The target was a sigma-70 family RNA polymerase sigma factor from Actinomycetes.

Target sequence: MTLGPRIARGDETALTECYATLGPLVRHHVARLVPGHAVDDVVQVVFLELWRTRRRLDPSRSLTPWVLAIARKRAIDQLRSEARHQRRAVPLEEAGRVPDAAPAVDAACDVRKALAVLPVPQRQAIVLAHFGQLTQREIADRLNIPLGTVKARTTRGLRRMRELL

Starting nanobody, numbered sequentially along the chain: EVQLVESGGGLVQPGRSLTLSCAASGFTFFISVMGWYRQAPGKQRELVAAIDPFSTKYADSVKGRFTISRDNAKNSIYLQMNSLRPEDTALYYCARRGFSGWLYQPDVWGQGTQVTVSS

Backbone model:
């Protein structure tokens, strides 16, 4: 059973697997839209929001475009909130100590490097799924290849990206 | 009403172990972001460890010695503290971390449990 239907059913382990699998790609999108220090927390909010809205998940559709849509909307909402704060006086601080955020690492650069290392078929499948918002069946139809081949390329590509990141 | 109740503190000798517990109520626990903080006398409160549904993180001073964990069935988080040192002496707080502005930050605190490491 794929991750989408498992998440829709309330399978908590599926959420963790989804984060491990799609996290690097979500980070790629978020890193282009928000300040470096906010990237980690915005990525986390995206997957928590996926969970909160799981009952609206359409199990016939790919999970990836849904997660990316949440990521884009959340990053835009965060930018609008930041713009409003910048127009108003900045509050002094701080409800106690904020833990050290990891030093800003260019996560977007890391994802681009990981994508560049992938074999072309795997990169193509991931790009069509994540940026083109195509289901695996739609990718299979467009590329005129078996659905199983699309699934294998996607699985291998995302696993390889996790190993490189 | 959101509540966090810590327990498990006490007096222990250096090198020994202690487990802290935090029972949570009044919110959806599985999706929460939680942390343990500590405050030594005359010092600022600092993050010790944090846990969310996906990952854990630790202060450098406790890495390899402390382990944070979560039990969603009991709405609880734990802090296993091994190889305790006198500098670990502090009031330990459980906190829920809310998303505000750009970051998760503490928004609910427990009352704290004292840990004292002394020979």
């Amino acid at each position: 059973m794929t991750l989408g239907p498992r998440i829709a059913r309330g399978d908590e382990t599926a959420l963790t697997e989804c984060y491990a699998t799609l996290g690097p790609l979500v980070r790629h999108h978020v890193a282009r839209l928000v300040p470096g220090h906010a990237v980690d927390d915005v990525v986390q909010v995206v997957f928590l929001e996926l969970w909160r809205t799981r009952r609206r998940l359409d199990p016939s559709r790919s999970l990836t475009p849904w997660v990316l849509a949440i990521a884009r909307k959340r990053a835009i909402d965060q930018l609008r909130s930041e713009a409003r704060h910048q127009r108003r006086a900045v509050p002094l601080e701080e409800a106690g100590r904020v833990p050290d955020a990891a030093p800003a690492v260019d996560a977007a650069c890391d994802v681009r490097k990981a994508l560049a290392v992938l074999p072309v078929p795997q990169r193509q499948a991931i790009v069509l799924a994540h940026f083109g918002q195509l289901t695996q069946r739609e990718i299979a139809d467009r590329l005129n290849i078996p659905l199983g081949t699309v699934k294998a390329r996607t699985t291998r590509g995302l696993r390889r990206m996790r190993e490189l990141l | 009403e959101v509540q966090l109740v810590e327990s498990g503190g006490g007096l222990v000798q250096p090198g020994r172990s202690l487990t802290l517990s935090c029972a949570a109520s009044g919110f959806t626990f599985f999706i929460s972001v939680m942390g343990w903080y500590r405050q030594a006398p005359g010092k600022q409160r600092e993050l010790v460890a944090a846990i969310d549904p996906f990952s854990t993180k630790y202060a450098d001073s406790v890495k390899g010695r402390f382990t944070i964990s979560r039990d969603n069935a009991k709405n609880s988080i734990y802090l296993q503290m091994n190889s305790l040192r006198p500098e670990d002496t502090a009031l330990y707080y459980c906190a829920r971390r809310g998303f505000s502005g750009w970051l998760y930050q503490p928004d609910v605190w427990g009352q704290g449990t004292q840990v004292t490491v002394s020979s």

All structures and binding effects described here were computed rather than measured, so however reasonable they seem, they remain predictions.

In the first round, D52T in the nanobody's CDR2 was predicted to boost binding greatly. The aspartate had only rested against target Q44, whereas threonine kept that contact and added a hydrogen bond. Binder S55 also gained a hydrogen bond to Q44, while binder Y104 lost touch with it. A small, neutral hydroxyl side chain probably suited the glutamine's amide better than a carboxylate, which is costly to remove from water. This variant became the template, the design on which subsequent changes were made.

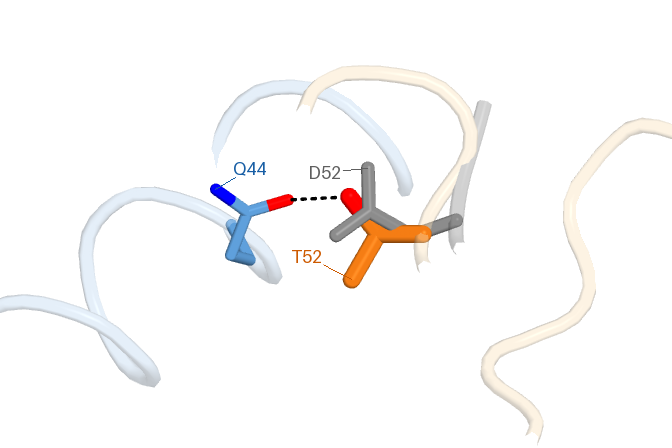
D52T beside target Q44, with the old side chain in gray, the new one in orange and the target in blue. Each close-up shows one of several predicted models, with close polar atoms joined by dashes; only those that persist from model to model count as bonds in the text.

W102L, in CDR3, was computed to be strongly unfavorable. Tryptophan had lain against target P35, A38, Q78 and E82, donating a hydrogen bond to E82. Leucine instead touched target H85 and bonded to Q78 through its backbone. The pose shifted, and binder F54, F99 and L103 each lost contact with part of the target, suggesting that the broad indole ring helped seat the whole nanobody.

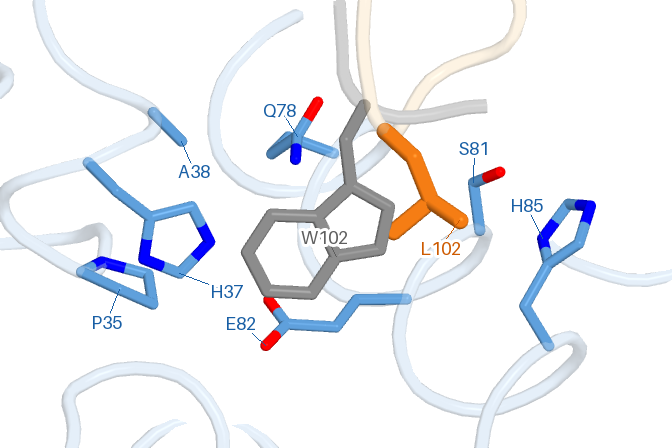
W102L with target P35, A38, Q78, E82 and H85.

The CDR2 change F54W underperformed the template in silico by a wide margin. Tryptophan retained the phenylalanine's contacts with target L15, T16, Y19, F47 and L48, reached Q44 and formed a hydrogen bond to T16. However, binder P53 came away from target L48, and binder S55 lost its bond to Q44. The larger ring may have fitted only by displacing its neighbors, a cost that its own added contacts did not repay.

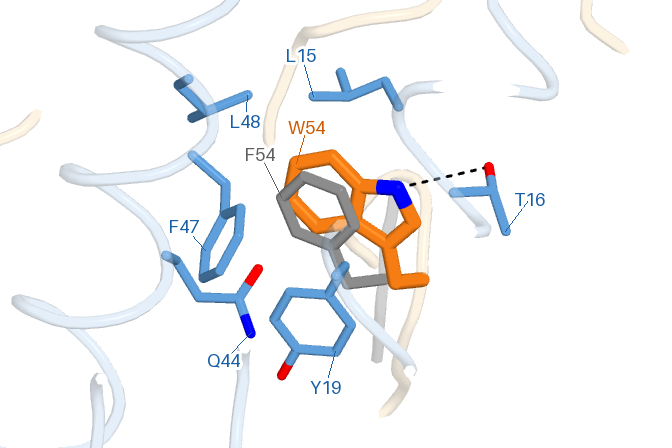
F54W among target L15, T16, Y19, Q44, F47 and L48.

W102Q was predicted to destabilize the complex. Glutamine touched and hydrogen-bonded to target H85 but gave up the tryptophan's contacts with P35, A38, Q78 and E82, and binder F99 parted from target D41 and V42. Neither an aliphatic nor a polar replacement had matched W102, which pointed to the size and flat shape of its ring.

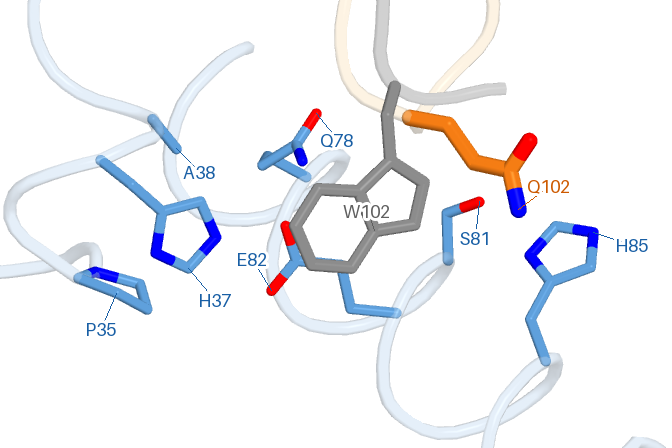
W102Q with target P35, A38, Q78, E82 and H85.

A large drop in binding was predicted for F99H in CDR3. Phenylalanine had covered target D41, V42 and V45, but the smaller, more polar histidine held no lasting contact, presumably being a poor partner for the valines. Binder K57 gained a salt bridge to D41, yet the hydrogen bonds from the binder's Y104 backbone to D41 and from its W102 to target E82 disappeared.

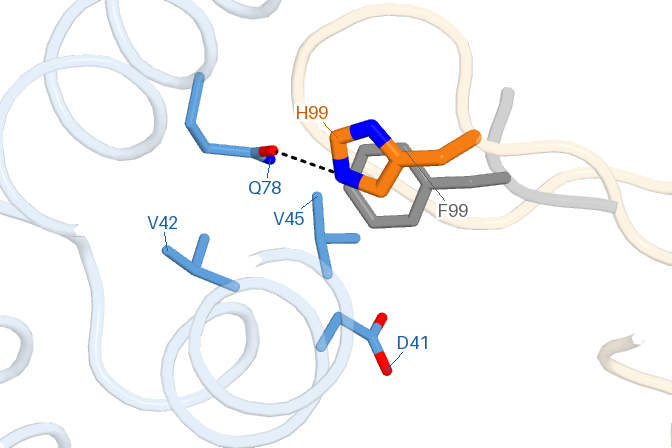
F99H beside target D41, V42, V45 and Q78.

In CDR1, F30N was computed to be highly unfavorable. The phenyl ring had sat against target E12, L15 and W51. With asparagine the nanobody could not be placed reliably, so there were no new contacts to interpret, although losing a hydrophobic partner for L15 and W51 was a plausible cause.

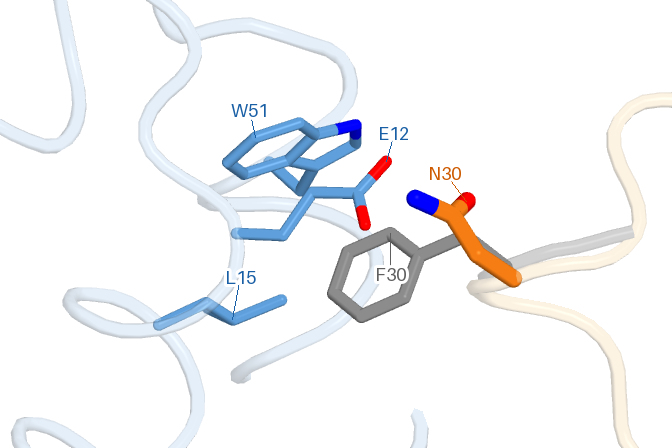
F30N laid onto the template's pose, near target E12, L15 and W51.

F30Y also underperformed badly in silico, and its position on the target was again uncertain. Tyrosine preserved the ring, so aromatic character alone was not enough. Its hydroxyl may have lacked room or a polar partner near target L15 and W51, but no dependable structure was available to show this.

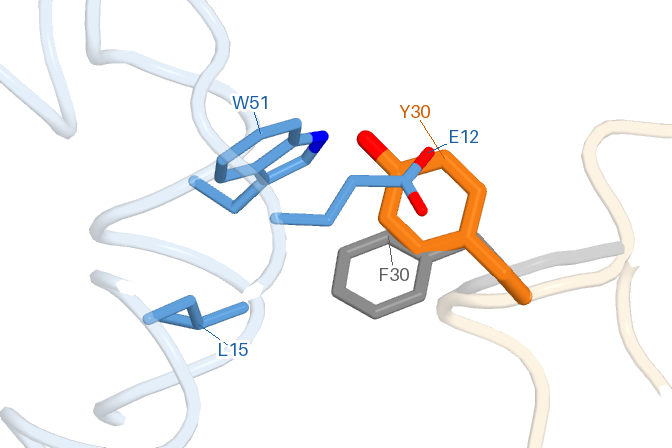
F30Y laid onto the template's pose, near target E12, L15 and W51.

The next round, F30S, was predicted to diminish binding sharply and likewise gave no trustworthy pose. Serine was probably too short and polar to cover target L15 and W51. Every replacement tried here had added polarity, consistent with a need for a fully nonpolar ring, and the template kept F30.

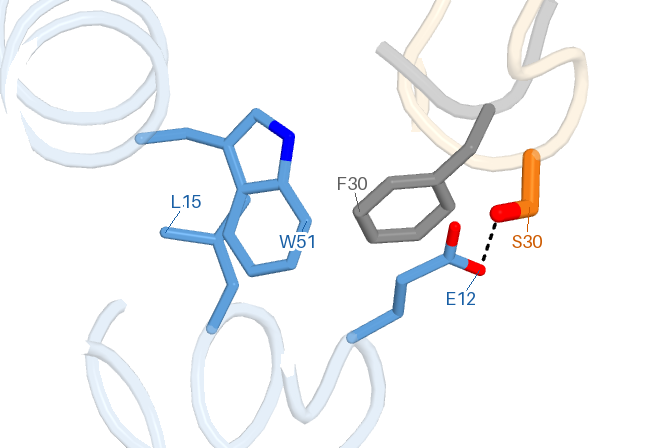
F30S with target E12, L15 and W51.

Y104F in CDR3 was predicted to stabilize the complex. Like tyrosine, phenylalanine contacted target D41 and V45 and hydrogen-bonded to D41 through its backbone, but it also reached Q44 and L48. Removing the hydroxyl apparently let the ring settle more fully against this partly hydrophobic helix face. The change joined D52T in the template.

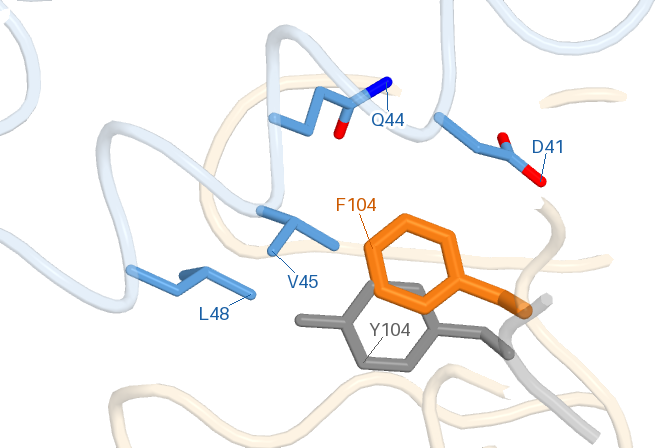
Y104F beside target D41, Q44, V45 and L48.

At the neighboring position, L103S outperformed the new template in silico. Leucine had leaned on target H37 and D41, whereas serine only grazed D41, and the backbone of binder G101 gained a hydrogen bond to target Q78. A greasy side chain may have offered little against such polar residues, and a smaller one perhaps let the loop adjust. L103S was carried forward too.

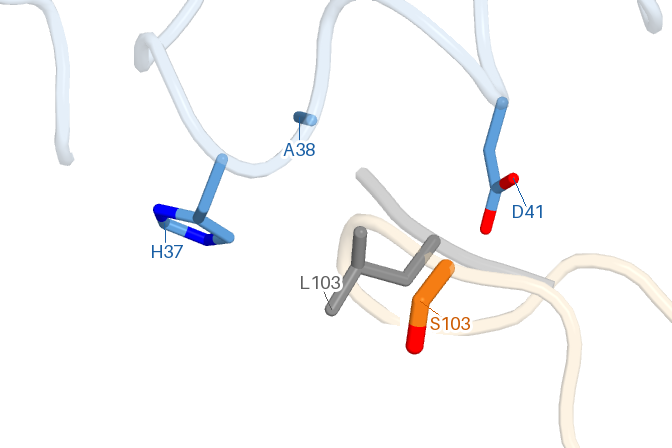
L103S near target H37, A38 and D41.

G101L in CDR3 was predicted to destabilize the complex severely. The backbone bond to target Q78 survived, but binder F104 lost its hydrogen bond to target D41 and its contact with Q44, and binder I31 separated from target R52. Glycine takes little space and permits unusual backbone angles, so leucine may have distorted the loop.

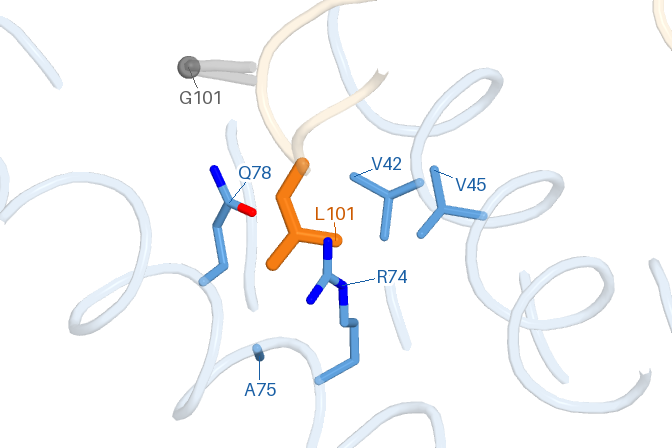
G101L, with the old binder laid onto the new pose, near target V42, V45, R74, A75 and Q78.

The reversal F104Y was computed to be unfavorable. Tyrosine held on to target D41 and V45, backbone bond included, but no longer reached Q44 or L48. This mirrored the earlier round and indicated that the preference for phenylalanine persisted with serine at binder position 103.

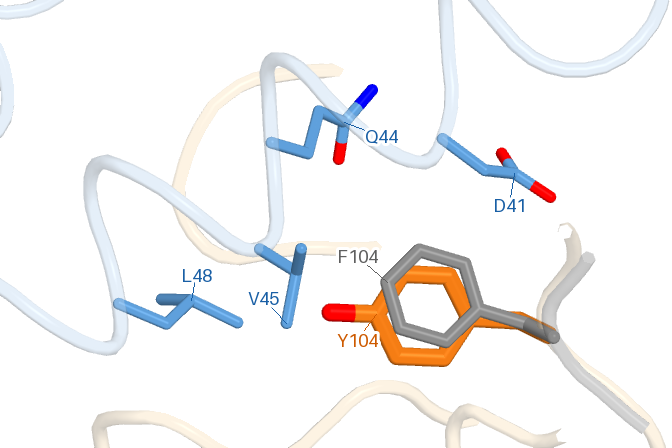
F104Y beside target D41, Q44, V45 and L48.

With V33N in CDR1, binding was predicted to diminish. Valine had only brushed target L48, and asparagine found no consistent partner. Binder F104 lost contact with target Q44, while binder F99 picked up target R74. These small shifts did not clearly explain the result, though valine may have supported the surrounding loops.

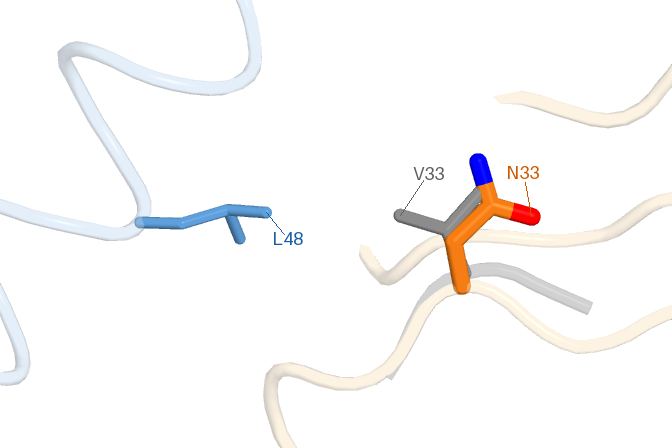
V33N near target L48.

F99P fell far short of the template in silico. Proline merely skimmed target R74, where phenylalanine had spanned D41, V42, V45 and Q78. The backbone bonds from binder G101 to Q78 and from binder F104 to D41 both broke, probably reflecting the missing aromatic ring and perhaps proline's rigidity. As with F99H, a salt bridge between binder K57 and target D41 appeared but did not compensate.

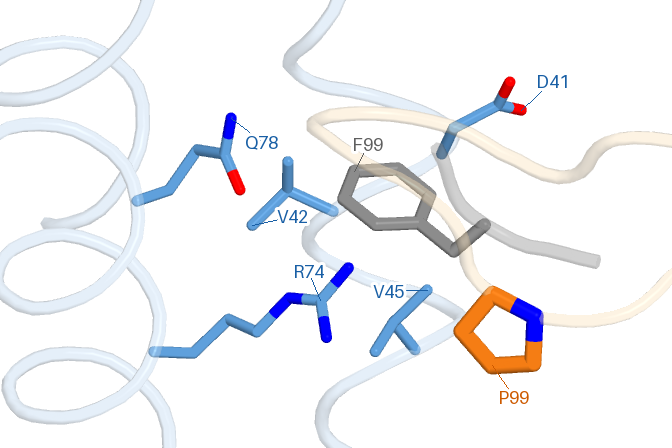
F99P with target D41, V42, V45, R74 and Q78.

I31V in CDR1 was computed to be essentially neutral. The shorter valine still met target L48 and W51 and gave up only R52, suggesting that this contact mattered little. The template retained isoleucine.

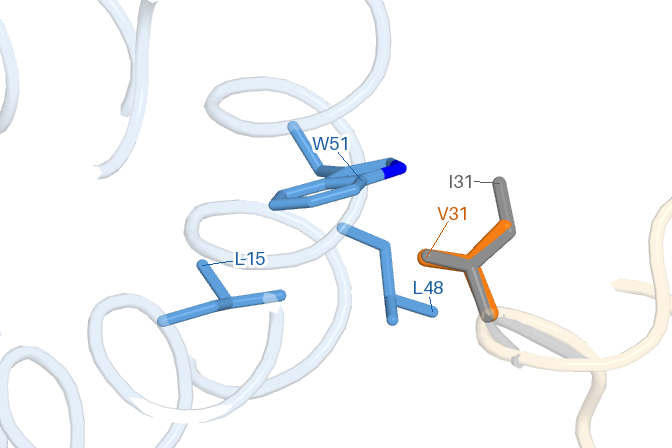
I31V, with the old binder laid onto the new pose, near target L15, L48 and W51.

The best design overall combined D52T, L103S and Y104F. It far outperformed the starting nanobody in silico, and its interface was predicted with confidence.

Final sequence: EVQLVESGGGLVQPGRSLTLSCAASGFTFFISVMGWYRQAPGKQRELVAAITPFSTKYADSVKGRFTISRDNAKNSIYLQMNSLRPEDTALYYCARRGFSGWSFQPDVWGQGTQVTVSS

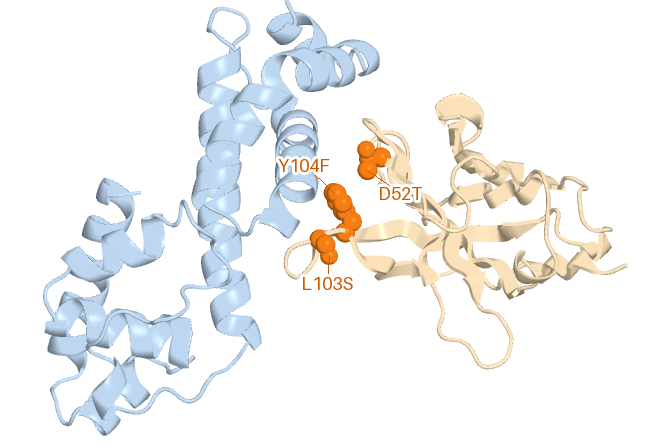
The whole final complex, with the target in pale blue, the binder in pale orange and the side chains from D52T, L103S and Y104F as orange spheres.

Against this largely helical site, the predictions favored a binder built around aromatic side chains: F30 on target L15 and W51, F54 among target L15, Y19, F47 and L48, F99 on target V42 and V45, F104 along target D41, Q44, V45 and L48, and W102 between the target's V34 to V42 stretch and its Q78 to E82 stretch. Around these, they favored isoleucine or valine at binder position 31, valine at 33, glycine at 101 and a small polar serine at 103. The preferred hydrogen bonds ran from binder T52 and S55 to target Q44, and from the CDR3 backbone to target D41 and Q78.

The changes to avoid, by the same predictions, were added polarity at binder positions 30, 33, 99 and 104, aspartate at 52, proline at 99, extra bulk at 54 or 101, and a smaller side chain at 102. A new hydrogen bond or salt bridge was no gain when it came at the expense of the surrounding fit.